The target is a helix-turn-helix transcriptional regulator from Clostridioides difficile.

Target sequence: NGYKRQHVLYAWRNNMEYKKQLFVDIGKRLKICRNELNLTQEEFAEILGISLTYYGQIERGMNGPSLEKILLLYLKLNIDPTYLITGKVFYNLDVDVLLENCQSDKKHAFEQLIKNAINLLK

Starting nanobody, numbered sequentially along the chain: QVQLVESGGGLVRTGGSLRLSCAASGSVRGAIAMKWYRQAPGLQREWIATIITRDHIFYASSVEGRFTGSRENEETVYLYLNNLEPEDTAVYYCEVKILGFLISYWGQGTQVTVSS

Here is the predicted structure of the unmutated complex.
């Protein structure tokens, strides 16, 4: 049972380290979104119904937002939960629209990136 | 490609009102907000309003109480300018960002001139 205890402690430590990085990444993305919306931390906290101190801790990665708060961010501020949690952007635009926004001399490289991204999803 | 067109600018006397509009063409799905800015001659472009939904609209302190934003739909927003003063004279721009803030689109601007 010493081996099982050691394995459980290792798994807990790794989970704590992953959780810390997750909260740091969420906080960074929230700051990006807030700045793009031209909102202060106080205004964000008010929208979420939490204290300024607690919101500041979330942005610094010391705490994570609850599922309820992630839902509020989506409903009130259009912040995509998938982006917030994972950093991935899921586009509602089709590939043809993305190509239309691409400079013509970069279209081949852009197409290769899209093909690679699609292959990662299979 | 997204094109933004502002309209509704013009010459107005101090204390007057104007309604600006910003209409997007092309695909703006995935945009979080449409934003209003202004730029007076010789000054930096100034943020003035962020319109997220019909119920979530935020203003710079310099215009709060005098300017009101609204959203008609995903492609069209308005900015109502009330109690205008000469310092409000500027070119007014709208902006939308798509693809998770990767691409910004700006309109050509509409001139607002407030005379004494």
């Amino acid at each position: 049972n010493g081996y099982k205890r050691q394995h459980v402690l290792y798994a807990w430590r790794n989970n704590m380290e992953y959780k810390k990085q997750l909260f740091v990444d969420i906080g960074k993305r929230l700051k990006i979104c807030r700045n793009e919306l031209n909102l202060t931390q106080e205004e964000f906290a008010e929208i979420l119904g939490i204290s300024l101190t607690y919101y500041g801790q979330i942005e610094r990665g010391m705490n994570g937002p609850s599922l309820e708060k992630i839902l509020l961010l989506y409903l009130k501020l259009n912040i995509d939960p998938t982006y917030l949690i994972t950093g991935k952007v899921f586009y509602n635009l089709d590939v043809d629209v993305l190509l239309e926004n691409c400079q013509s001399d970069k279209k081949h490289a852009f197409e290769q990136l899209i093909k690679n991204a699609i292959n990662l999803l299979k | 490609q997204v094109q933004l067109v502002e309209s509704g600018g013009g010459l107005v006397r101090t204390g007057g009102s104007l309604r600006l509009s910003c209409a997007a063409s092309g695909s703006v799905r995935g945009a979080i907000a449409m934003k209003w800015y202004r730029q007076a001659p010789g000054l930096q472009r100034e943020w003035i309003a962020t319109i997220i939904t019909r119920d979530h609209i935020f203003y710079a302190s310099s215009v709060e109480g005098r300017f009101t934003g609204s959203r008609e739909n995903e492609e069209t927003v308005y900015l109502y300018l009330n109690n205008l003063e000469p310092e409000d004279t500027a070119v007014y721009y709208c902006e939308v960002k798509i693809l998770g803030f990767l691409i910004s689109y700006w309109g050509q601007g509409t001139q607002v001139t407030v005379s004494s």

All structures and binding effects here are model predictions, and experiments might show otherwise.

Thr50→Ala/Ile98→Leu/Tyr105→Pro probably made a far worse binder than the starting design. No reliable pose emerged. In CDR2, Thr50 had packed against target Leu37 and hydrogen-bonded to its backbone, which alanine's side chain cannot do. In CDR3, Ile98 had grazed target Asn101 and Tyr105 had hydrogen-bonded to it. The start remained the working design.

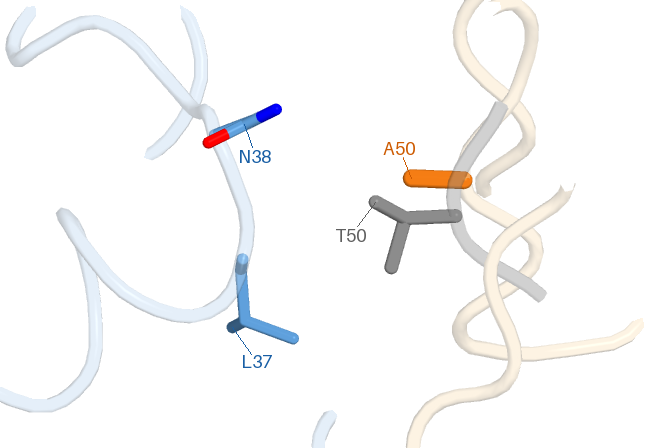
Thr50→Ala near target Leu37 and Asn38, with the old side chain gray, the new one orange and target residues blue. Each close-up shows one of several predicted models, with close polar atoms joined by dashes; some don't hold up in repeat predictions, and the text doesn't count them.

For Phe58→Arg/Lys97→Gln, the predicted outcome was a loss of affinity. Phe58 in CDR2 had covered target Leu39 and Ile47, and Lys97 in CDR3 had formed a salt bridge with target Glu36. The variant could not be placed confidently; adding charge at a hydrophobic patch and removing an ion pair may both have hurt.

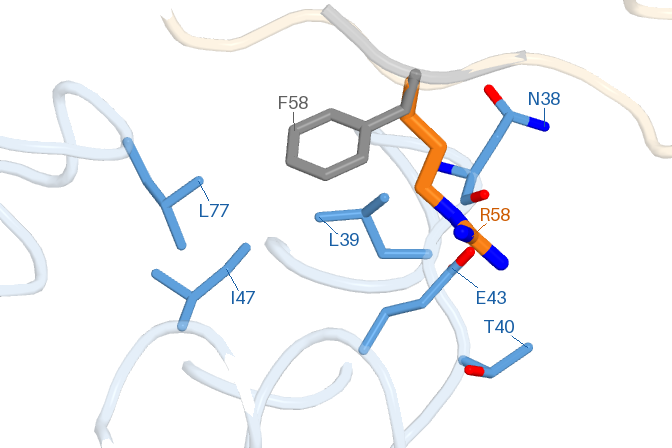
Phe58→Arg overlaid on the earlier pose, near target Leu39, Glu43 and Ile47.

His56→Gln was expected to bind better and became the working design. The CDR2 histidine had packed against target Lys76, whereas glutamine only brushed Lys76 and Ile47. Binder Phe101 also gained contact with target Ile32. A flexible, neutral amide may suit the lysine's surroundings, though such light contacts hardly explain the gain.

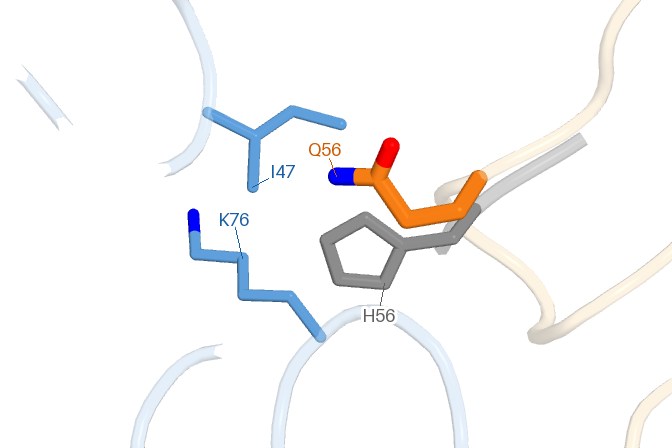
His56→Gln beside target Ile47 and Lys76.

Phe58→Tyr/Phe101→Asn/Tyr105→Asn meant a predicted loss in complex formation. Tyr58 kept target Leu39 and reached Ile47, but neither asparagine held a steady contact. Phe101 in CDR3 had packed against target Ile32, Cys33 and Glu36, so losing its hydrophobic ring was a plausible cause. The pose moved, breaking hydrogen bonds to target Asn38 and Asn78.

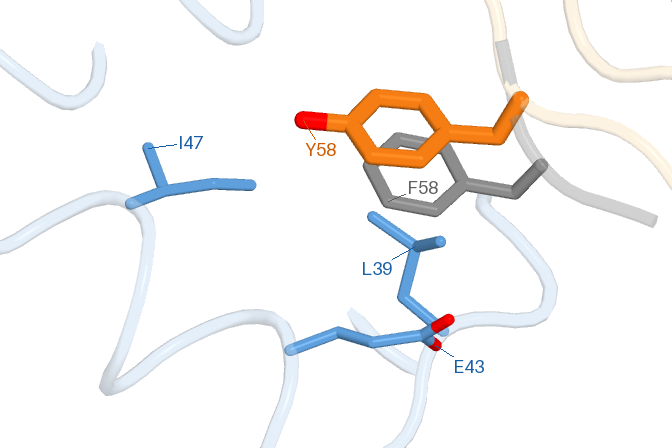
Phe58→Tyr with target Leu39, Glu43 and Ile47.

Gly30→Tyr/Ile52→Val probably gave a weaker binder. Tyr30 in CDR1 reached target Tyr91, where glycine had made no lasting contact. The shorter Val52 in CDR2 kept target Leu77 and Asn78 but lost Leu37. As the pose shifted, binder Leu99 and Phe101 lost packing, which may have outweighed the new contact.

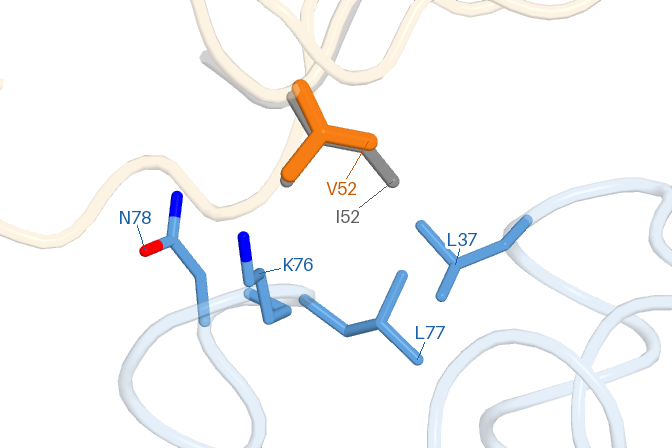
Ile52→Val near target Leu37, Leu77 and Asn78.

Phe101→Leu alone was predicted to lower affinity. Leucine gave up the ring's contacts with target Ile32, Cys33 and Glu36 and only grazed Tyr91. The binder shifted, and framework Trp47 lost its hydrogen bond to target Asn38. In this working design, hydrophobicity alone apparently could not replace the broad aromatic face.

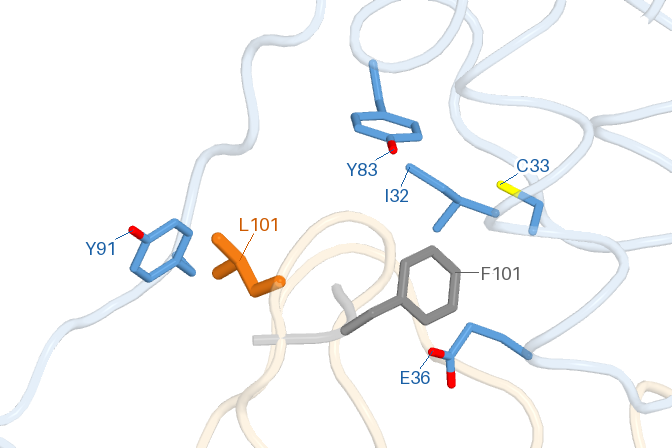
Phe101→Leu with target Ile32, Cys33, Glu36 and Tyr91.

The short version for Ile52→Leu/Phe101→Tyr was weaker predicted binding. Leu52 retained only target Leu77. Tyr101 left the phenylalanine's site, hydrogen-bonding to target Asp80 and packing against Val89 and Phe90. These contacts evidently did not compensate for a displaced pose in which binder Ile32, in CDR1, lost its backbone hydrogen bond to target Asn78.

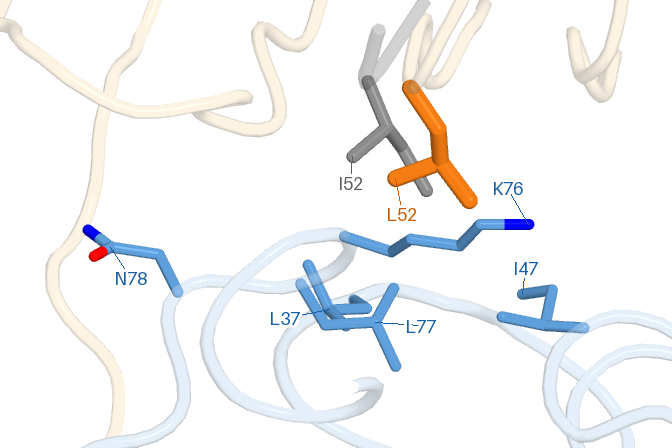
Ile52→Leu near target Leu37, Leu77 and Asn78.

Thr50→Asp/Leu99→Asn/Phe101→Gln brought a large computed loss in complex formation. No dependable pose was found. Aspartate put a charge where threonine had hydrogen-bonded to target Asn38 and the Leu37 backbone. The amides replaced hydrophobic CDR3 residues that had rested on target Leu98 and around Cys33. Any of these could have been costly.

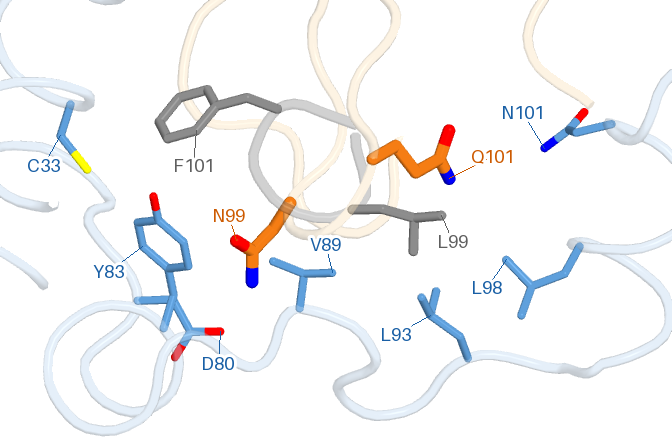
Leu99→Asn/Phe101→Gln overlaid on the earlier pose, near target Cys33, Tyr83 and Leu98.

Ala33→Lys/Phe101→Arg probably made a much poorer binder. Ala33 in CDR1 had sat lightly against target Leu37, and Phe101 had covered a partly nonpolar helix surface. Long, charged side chains may have fitted these sites badly, but the pose was too uncertain to tell.

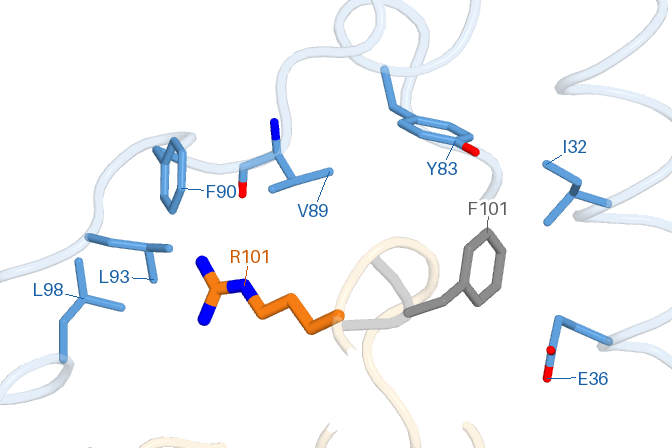
Phe101→Arg overlaid on the earlier pose, near target Ile32, Glu36 and Val89.

For Leu99→Ile, the prediction was a loss of affinity. The residue left target Leu98 to pack against Cys33, Leu37, Ile79 and Tyr83, with backbone hydrogen bonds to Asn78 and Asp80. Yet the move cost binder Thr50 its packing on target Leu37, and Trp47 its bond to target Asn38. Branching nearer the backbone may have redirected the loop, enriching one site at the expense of others.

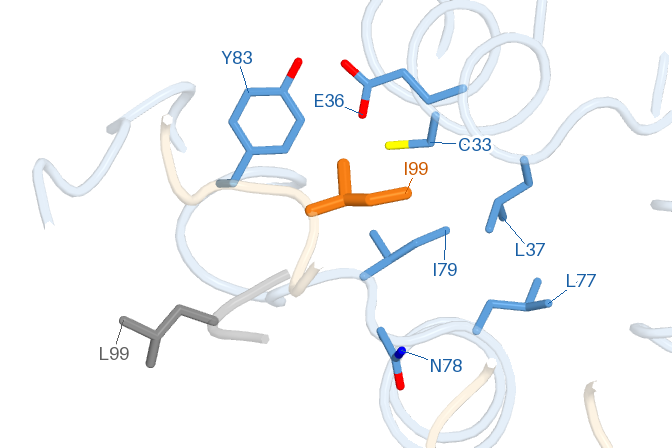
Leu99→Ile near target Cys33, Leu37, Ile79 and Tyr83, with the old binder overlaid on the new pose.

Thr50→Ala/Ile52→Phe was expected to bind far worse. It yielded no trustworthy pose. Alanine removed the hydroxyl beside target Leu37 and Asn38, while phenylalanine may have crowded the space isoleucine had filled against target Leu37, Leu77 and Asn78.

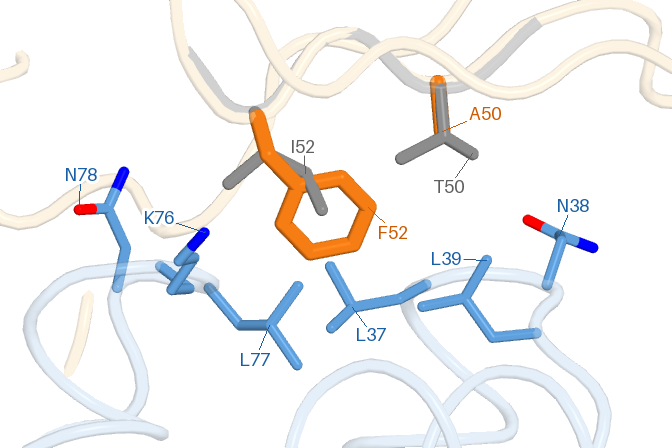
Ile52→Phe/Thr50→Ala overlaid on the earlier pose, near target Leu37, Asn38 and Leu77.

With Ile32→Tyr/Ile52→Val/Phe58→Lys, predicted complex formation declined. Tyr32 only brushed target Asn78, giving up isoleucine's backbone bond there and its packing on Leu37. Val52 held target Leu37 and Leu77, and Lys58 traded packing on target Leu39 for a salt bridge with Glu43. That ion pair apparently could not offset the losses, which included binder Thr50's bond to the target Leu37 backbone.

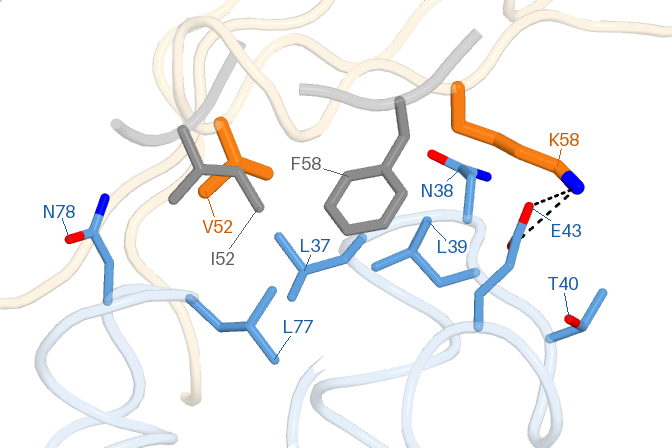
Ile52→Val/Phe58→Lys with target Leu37, Leu39, Glu43 and Leu77.

Ala33→Ile/Phe58→Leu/Leu99→Trp probably produced a far weaker binder. Its placement was unresolved. The edits added bulk near target Leu37 and Leu98 and removed the ring over Leu39. All were hydrophobic replacements, suggesting a problem of size or shape.

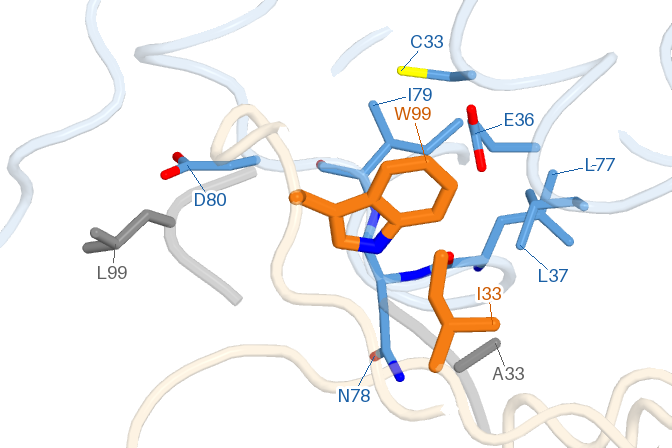
Leu99→Trp/Ala33→Ile overlaid on the earlier pose, near target Cys33, Leu37 and Ile79.

The predicted outcome of Phe58→Ile/Phe101→Gly/Leu102→Phe was a large loss of affinity. Rings were removed from target Leu39 and the Cys33 patch, and one was added where CDR3 Leu102 had met target Phe90. Lost packing was a plausible cause, though no firm pose confirmed it.

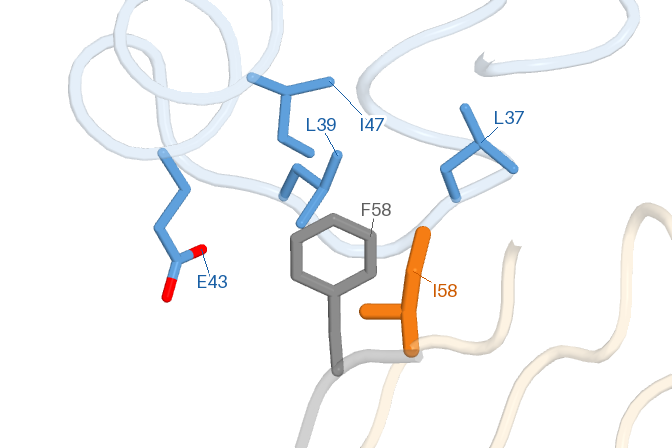
Phe58→Ile near target Leu37, Leu39 and Ile47.

Gly30→Tyr/Leu102→Gly was expected to bind better and became the working design. Tyr30 merely grazed target Asn78, and Gly102 gave up target Phe90. The binder resettled: Lys35 packed against target Leu37, Gln56 against Ile47, and framework Tyr37 replaced Trp47 in hydrogen-bonding to target Asn38. Since Tyr30 had also appeared in a weaker variant, glycine's loosening of CDR3 was a possible explanation, though it was never tested alone.

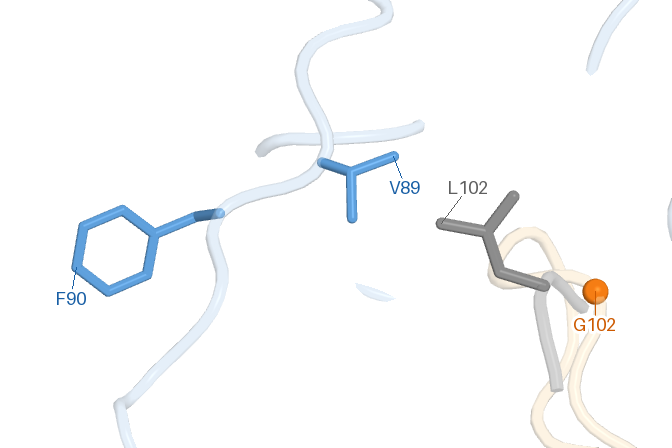
Leu102→Gly beside target Val89 and Phe90.

Tyr30→Ser/Ile52→Val/Phe101→Leu brought a predicted gain in complex formation and was carried forward. Ser30 still brushed target Asn78, Val52 kept target Leu77 but lost Ile47, and binder Thr50 gained target Leu39. Leu101 rested on target Val89, as Phe101 now had. The ring had already left the Cys33 patch, perhaps explaining why leucine was now tolerated. The contacts singled out no edit as the cause.

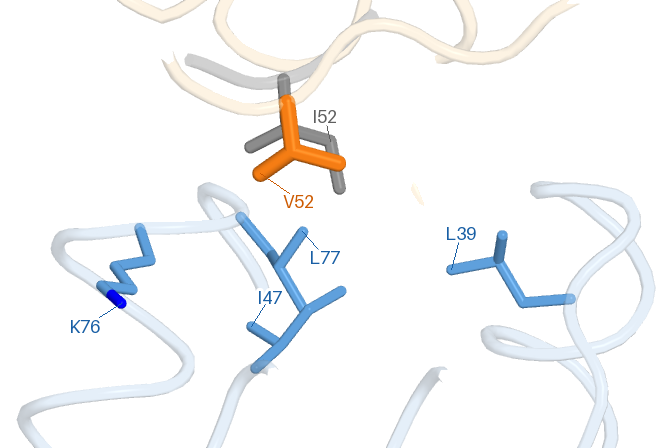
Ile52→Val near target Leu39, Ile47 and Leu77.

This was the best design overall, carrying Gly30→Ser/Ile52→Val/His56→Gln/Phe101→Leu/Leu102→Gly. It was predicted to bind far better than the start, with moderate confidence in its interface.

Final sequence: QVQLVESGGGLVRTGGSLRLSCAASGSVRSAIAMKWYRQAPGLQREWIATIVTRDQIFYASSVEGRFTGSRENEETVYLYLNNLEPEDTAVYYCEVKILGLGISYWGQGTQVTVSS

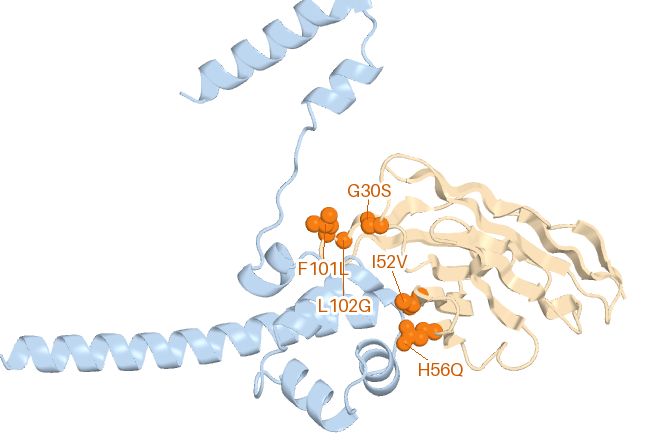
The final complex, with the target pale blue, the binder pale orange and side chains that differ from the start as orange spheres.

The predictions favor a binder that grips the target's helix end and loop from Glu36 to Leu39. Binder Lys35, Tyr37 and Thr50 supplied hydrogen bonds there, with Trp47 and Lys97 packing alongside. Position 50 appears to want a small hydroxyl-bearing side chain, and position 58 an aromatic ring over target Leu39 and Ile47, although neither was edited alone. Hydrophobic contact came from Val52 on target Leu77, and from Leu99 among target Cys33, Leu37, Leu77 and Ile79. At position 56, glutamine was preferred to histidine and finally hydrogen-bonded to target Lys76. Position 101 favors a nonpolar residue: phenylalanine in the earlier pose, with leucine acceptable against target Val89 once Gly102 was present.

The predictions argue against isoleucine at 99 and, less directly, against bulk at 33, 52 or 99 and polar or charged side chains at 58, 99 or 101. Edits that disturb the hold on target Leu37 and Asn38 without replacing it are best avoided, even when they add contacts elsewhere.